# Substitutions in a minibinder against a bacterial DNA methyltransferase

The target was a bacterial site-specific, adenine-specific DNA methyltransferase: MEKLLSFSNYMDQLARKYGVSHVFSDFLEMTVCALSLGQMEDRYFEIIKGYDKDELMVFSSALAAIVIEMENDGEGLKDGFGDFFMEHISYGKAGQFFTPEHICEMMALITIGEIRDGERIADPCCGSGRTLLAAARINRKARFYGADIDRTCAMMCLVNMCLNGMFGEVACMNTLTNQFFSGWQVNPHPITGAPYIVPISEDESYMVLQLPKHKDEQSKIKQQVLPVFDPVELSPIYKQPIQQLLFDF

The starting binder had 64 residues: MSETYEILARLAEEFLKQMPKGSPEREAVERILDGIEEDPDDPFGAFIQLAQLAMYFKAQARNR

In silico complex, binder last:
Amino acid sequence: MEKLLSFSNYMDQLARKYGVSHVFSDFLEMTVCALSLGQMEDRYFEIIKGYDKDELMVFSSALAAIVIEMENDGEGLKDGFGDFFMEHISYGKAGQFFTPEHICEMMALITIGEIRDGERIADPCCGSGRTLLAAARINRKARFYGADIDRTCAMMCLVNMCLNGMFGEVACMNTLTNQFFSGWQVNPHPITGAPYIVPISEDESYMVLQLPKHKDEQSKIKQQVLPVFDPVELSPIYKQPIQQLLFDF
Amino acid sequence: MSETYEILARLAEEFLKQMPKGSPEREAVERILDGIEEDPDDPFGAFIQLAQLAMYFKAQARNR
């Protein structure tokens, strides 16, 4: 039986025809849409209709490769995307360098220490989400909030959170101006408890509500690892009806 | 295609071994596995259902 190849190899197979940035962005958005319980079904099918069945199989093998890497020899909470993104997509452009994961873990232990269940941990420049993953290693029952102006980074963070069982929100936004472009929550499925993705509006975004909107407050806040906030009860968005969903019970 | 299906099937079997018989979670995985065709028209959609459940329940077992 043939062994599964690396994520990079599968992306390279598709990139020969479509370009690597396009394929990677589509992979992330296909994953986001497919984990949304039918709420983004039109967008999902719009993306996949650009690919034939053999190409969709390559995407499926790429997903399997990421899942195996994220399992991290049983430890979980590994960033499945950041090294690929830095090496093949950004090449360090626009200052897209992600701190090594073991450094994020060390900084989280020094800076945060203990995290209570339900405490909110936020990163306003999340990248692929390595700081949030490090916080989850301290307490996975926290609530995690990421923001990034780069949509690909926001989606990397979102998929990392969802597949690692981390609940909270990711917003694609300019956190310096508090300008919101798009956002998503990761909520527990009402039947299984498994994470699923819900698109949200600006009015629903915790990241928008928690950041200063007045210019005189913006210059005083520098947040690499945001302060722990008091716990807030999760919105019941996860109780939305199950339609034509990937979980057919 | 058959190799990706074999990977999916093995992951599903490993997940089933970790679940109590008759649990709602196990029944959901069994229904998904029973519904996966050998040559599905949308293999990505079929696999992602199993991957999500597997990752979540494995993480849950680790935290308890």
């Amino acid at each position: 039986m043939e062994k599964l190849l690396s994520f990079s190899n599968y992306m390279d197979q598709l990139a020969r025809k479509y370009g690597v940035s396009h394929v990677f962005s589509d992979f992330l958005e296909m994953t986001v849409c497919a984990l949304s319980l039918g709420q983004m079904e039109d967008r999902y099918f719009e993306i996949i209709k650009g690919y034939d069945k053999d190409e969709l199989m390559v995407f499926s093998s790429a997903l399997a490769a990421i899942v195996i890497e994220m399992e991290n020899d049983g430890e979980g909470l590994k960033d499945g995307f950041g090294d690929f993104f830095m090496e093949h997509i950004s090449y360090g452009k626009a200052g897209q360098f992600f701190t090594p994961e073991h450094i994020c873990e060390m900084m989280a232990l020094i800076t945060i220490g203990e995290i209570r269940d339900g405490e909110r941990i936020a990163d306003p420049c999340c990248g692929s989400g390595r700081t949030l993953l490090a916080a989850a290693r301290i307490n996975r029952k926290a609530r995690f909030y990421g923001a990034d102006i780069d949509r690909t980074c926001a989606m990397m963070c979102l998929v990392n959170m969802c597949l690692n069982g981390m609940f909270g929100e990711v917003a694609c936004m300019n956190t310096l101006t508090n300008q919101f472009f798009s956002g998503w929550q990761v909520n527990p499925h009402p039947i299984t408890g498994a994470p699923y993705i819900v698109p949200i509006s600006e009015d629903e975004s915790y990241m928008v509500l928690q950041l200063p909107k007045h210019k005189d407050e913006q210059s005083k806040i520098k947040q690499q690892v945001l302060p722990v906030f008091d716990p807030v009860e999760l919105s019941p968005i996860y109780k939305q009806p199950i339609q034509q969903l990937l979980f057919d019970f | 295609m058959s190799e990706t299906y074999e990977i999916l099937a093995r992951l599903a079997e490993e997940f089933l071994k970790q679940m109590p018989k008759g649990s709602p979670e196990r029944e959901a995985v069994e229904r998904i596995l029973d519904g996966i065709e050998e040559d599905p028209d949308d293999p990505f959609g079929a696999f992602i259902q199993l991957a999500q459940l597997a990752m979540y329940f494995k993480a849950q077992a680790r935290n308890r």

In the starting model, the binder's third helix lay across a hydrophobic patch that included target F27, M30, L35, F59 and L63. Binder helix 1 reached the target's N-terminus, and an acidic binder loop faced target K53.

All structures and effects on binding were computed predictions, not measurements. Each variant was made from the best design so far.

## D39→W, Q52→M and L53→N

This variant showed a large loss in predicted affinity. Binder D39 had formed a salt bridge with target K53, while Q52 had rested on target L35 and hydrogen-bonded to the backbone of P195. Binder L53 had only grazed the target. No reliable pose emerged, so the loss of those polar interactions was only a possible cause.

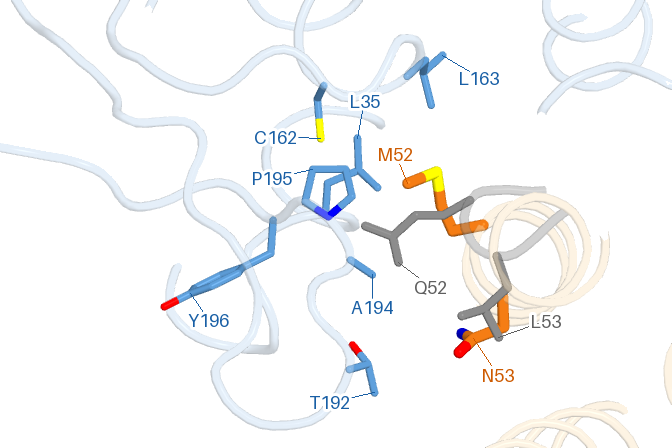
Q52→M and L53→N near target L35, T192 and P195, with old side chains gray, new ones orange and target residues blue. In every panel, a dashed line is a polar contact in that particular model; the description keeps to bonds found in a majority of the models.

## E3→H, M55→N and Y56→T

With these substitutions, the predicted verdict for binding was impairment. Binder M55 had packed against target V67, M70 and L163, and binder Y56 against target G193, A194 and P195. Binder E3 had made little contact. The variant could not be placed confidently, but its shorter, polar helix 3 side chains may have covered less surface.

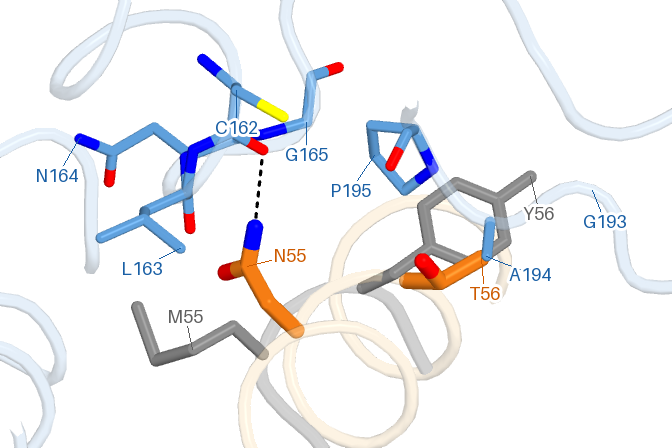
M55→N and Y56→T near target L163, G193 and P195.

## I7→D

The prediction flagged I7→D as probably looser than the best design so far. In helix 1, the isoleucine had leaned on target L4. The new pose was uncertain, though putting a charge against leucine would plausibly cost hydration with nothing in return.

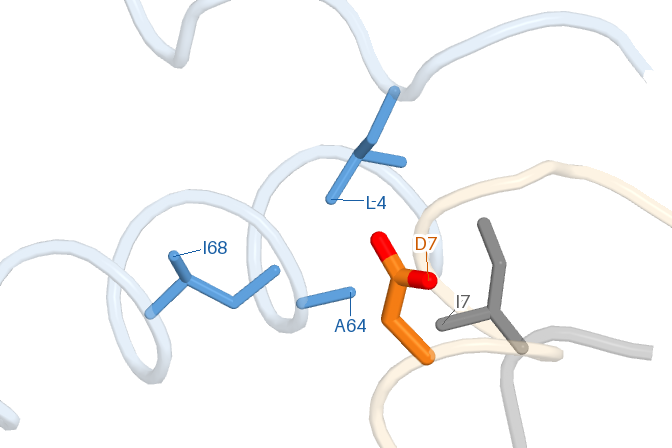
I7→D laid onto the earlier pose, beside target L4, A64 and I68.

## G45→R

G45→R brought a gain in predicted affinity and was carried forward. The glycine, early in helix 3, had offered only a backbone hydrogen bond to target Y44. Arginine packed against target A34, Y44 and F45 and formed a salt bridge with E41, so its long stem and charged tip apparently suited this aromatic, acidic edge. The pose also shifted, bringing binder P24 onto target I191 and taking binder I7 off target L4.

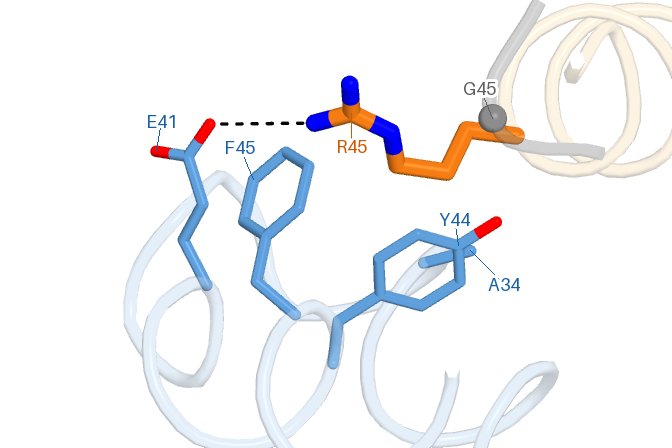
G45→R among target A34, E41, Y44 and F45.

## E25→F, I48→F and F57→V

Once these were introduced, predicted binding was severely impaired. Binder I48 had fitted against target T31, L35 and L63, and binder E25, in helix 2, against target I242. Binder F57 had lacked a stable partner. A ring at position 48 may have been too bulky, but with no dependable pose and simultaneous changes, this remained a guess.

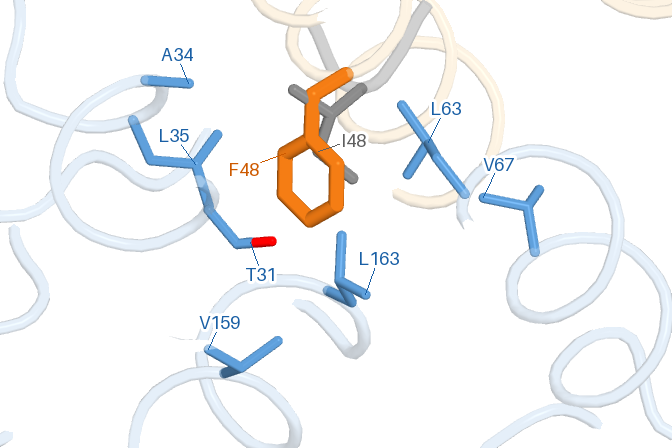
I48→F near target T31, L35 and L63.

## F44→V

F44→V was modelled as probably looser than the best design so far. The phenylalanine had nestled among target F27, M30, T31, F59 and L63. Valine, although hydrophobic, was presumably too short to fill that pocket, and no trustworthy pose was found.

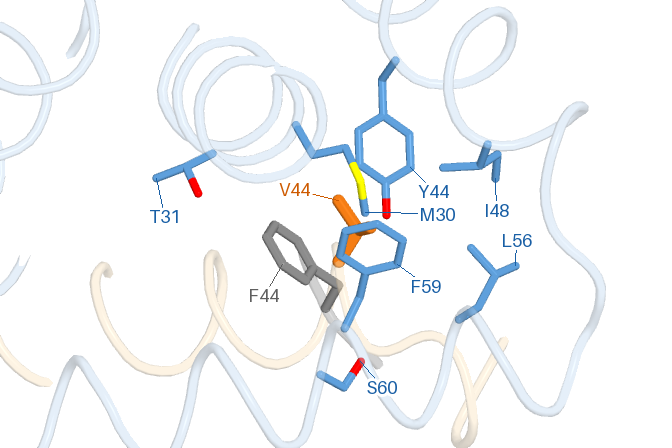
F44→V laid onto the earlier pose, near target M30, T31 and F59.

## E3→D, F47→E and Q60→E

This variant lost predicted affinity. Binder F47 had packed against target L63 and A64, whereas glutamate hydrogen-bonded to target S60. Binder position 3 gave up its bond to the backbone of target L4, and position 60 had no lasting contact either way. Trading nonpolar packing for a polar bond was a likely cost, though it was not tested alone.

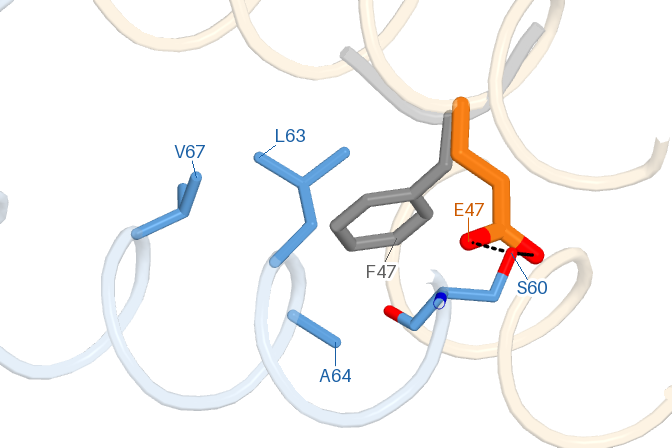
F47→E beside target S60, L63 and A64.

## Q49→Y and K58→N

With this pair in helix 3, the computed verdict was weaker binding. Binder Q49 had hydrogen-bonded to the backbone of target A34, and binder K58 had formed a salt bridge with target E71. In a different pose, tyrosine found no steady partner and asparagine only brushed target L163 and N164. Either lost interaction might have helped to align the helix.

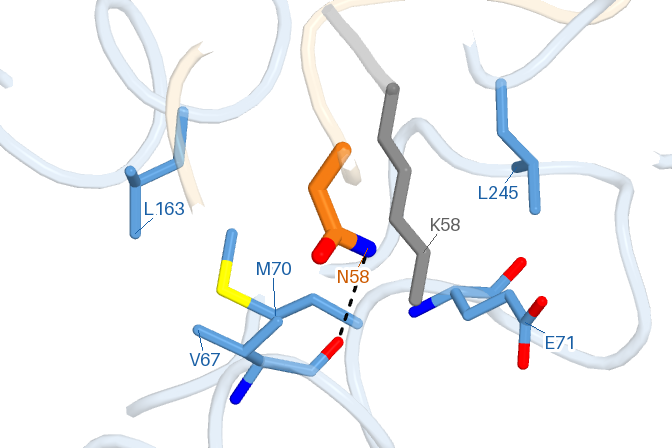
K58→N near target E71 and L163, with the old binder laid onto the new pose.

## D42→Q and F44→V

The prediction marked this pair as probably looser. Binder loop residue D42 had hydrogen-bonded to target Y44 and touched L56; glutamine kept neither contact. As the pose shifted, valine settled against target F45 and I48, away from the pocket phenylalanine had filled. F44→V had already been unfavorable alone, so the share due to D42→Q was unclear.

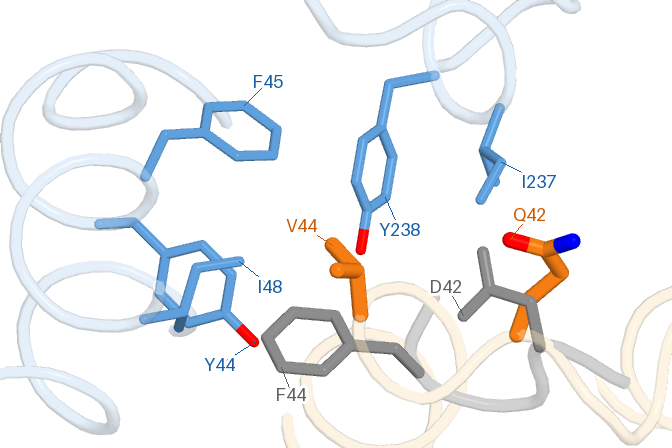
D42→Q and F44→V near target Y44, F45 and I48, with the old binder laid onto the new pose.

## Y5→Q, F15→L and I48→V

This variant gave a large gain in predicted affinity, and all three substitutions were kept. Valine retained isoleucine's contacts with target T31, L35 and L63 and added A34, perhaps by letting helix 3 sit closer. Binder positions 5 and 15 had no persistent target contact before or after, yet in their helix binder E3 gained a backbone hydrogen bond with target E2. These modest changes did not fully explain the gain, and no single substitution could be credited.

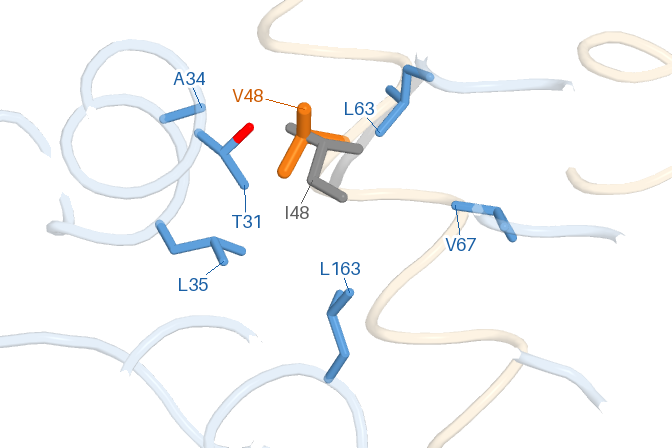
I48→V among target T31, A34, L35 and L63.

## E6→Q, E25→D and A59→V

Introducing these impaired predicted binding. Binder E6 and E25 had rested on target M1 and T192, respectively, and their replacements scarcely reached them. Valine gained packing against target R140, but binder E3 lost its hydrogen bonds to the target backbone at E2 and L4. The losses may have outweighed the new contact.

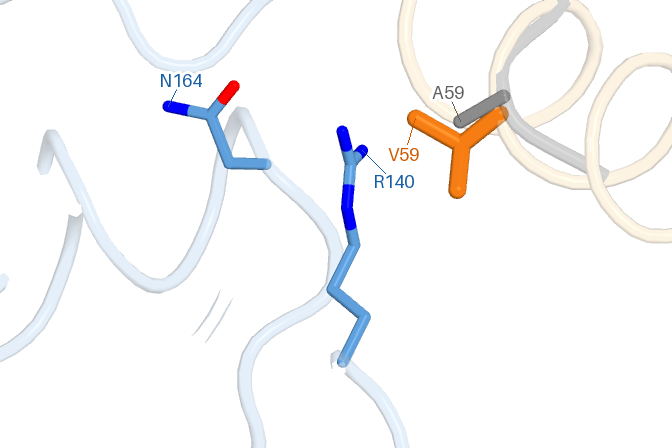
A59→V beside target R140 and N164.

## F44→N

F44→N was flagged as probably much looser in the prediction. Asparagine hydrogen-bonded to target S60 but lost the ring's hydrophobic packing, and the pose shifted. As with valine, the likely problem was an underfilled pocket, for which polar bonds seemed poor compensation.

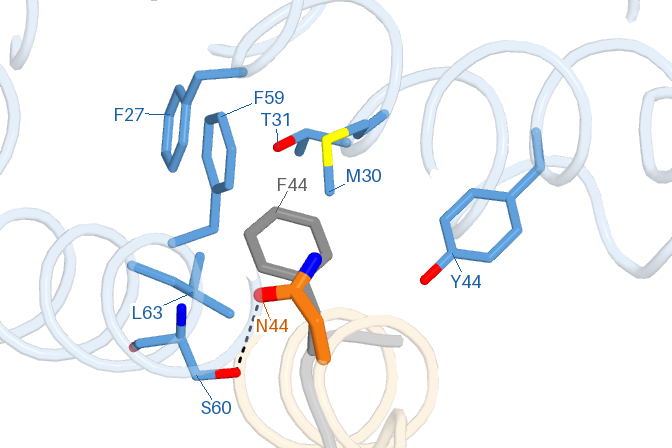
F44→N among target F27, M30, F59, S60 and L63.

## A54→H and M55→Q

This pair raised predicted affinity and was carried forward. Binder position 54 had no consistent contact before or after. Methionine had packed against target L163, while glutamine only skimmed V67, E71 and L163. Binder L53 gained packing on target T192, but other packing disappeared, including binder K58 on target E71. The contacts did not explain the improvement.

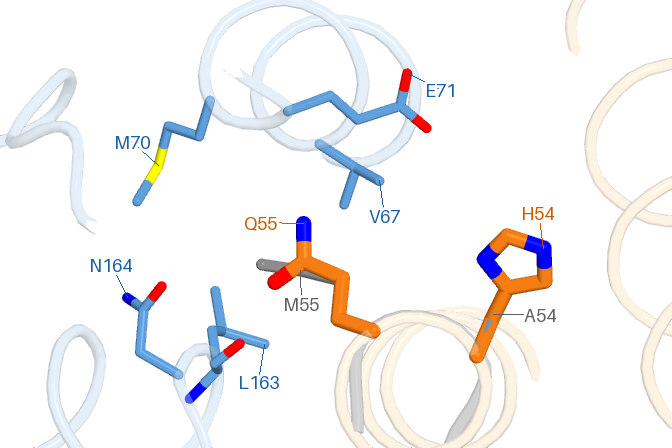
A54→H and M55→Q near target V67, E71 and L163.

## F44→V in the updated binder

With F44→V introduced here, the predicted verdict was impairment. Valine touched target M30 and L56 but no longer reached F27, T31, Y44, F59 or L63. Neighboring binder P43 gained contacts, apparently too little to replace the ring.

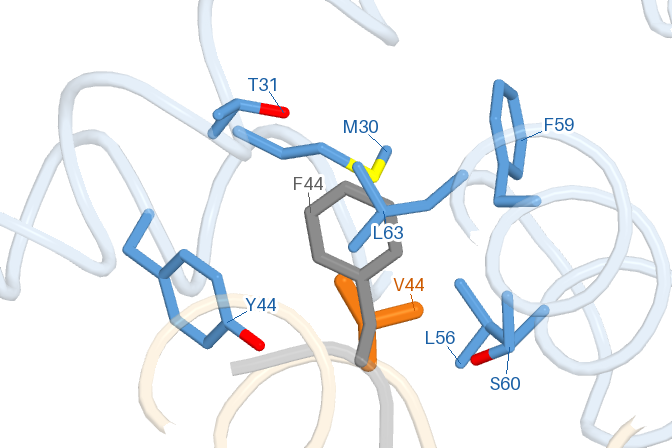
F44→V near target M30, L56, F59 and L63.

## S2→K, E3→Y and Q55→V

This variant was predicted to be probably looser than the best design so far. Tyrosine preserved packing against target K3 and L4 but lost the hydrogen bonds binder E3 had made to the target backbone. Binder positions 2 and 55 made marginal contact at most. Binder E6 also left target M1, suggesting a poorer fit at the target's N-terminus that a new bond from binder H54 to target E71 did not offset.

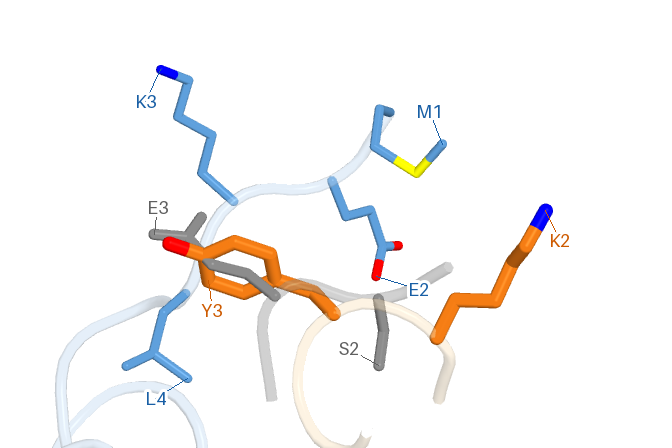
S2→K and E3→Y beside target M1, E2, K3 and L4.

## The resulting design and the target's preferences

The best design overall carried Y5→Q, F15→L, G45→R, I48→V, A54→H and M55→Q, and was predicted to bind far better than the start.

Its sequence was: MSETQEILARLAEELLKQMPKGSPEREAVERILDGIEEDPDDPFRAFVQLAQLHQYFKAQARNR

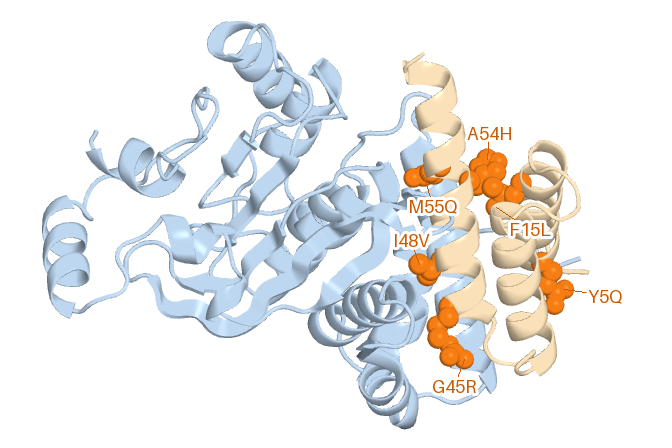
The final complex, with the target pale blue, the binder pale orange and side chains that differ from the start as orange spheres.

The predictions favored an interface carried by binder helix 3. The clearest evidence supported phenylalanine at position 44, filling the hydrophobic pocket, and arginine at 45, reaching target E41. Combined substitutions suggested, less firmly, nonpolar packing at binder position 47, a compact hydrophobic residue at 48, and side chains able to hydrogen-bond to the target backbone at 49 and 56. Around this core, the best model kept binder E3, E6 and I7 along the target's N-terminus, and binder D41 and D42 against target K53 and Y44.

The predictions disfavored smaller or polar residues at binder position 44 and aspartate at 7. Variants with a ring at 48 or a charge at 47 also fared worse, although neither change was isolated.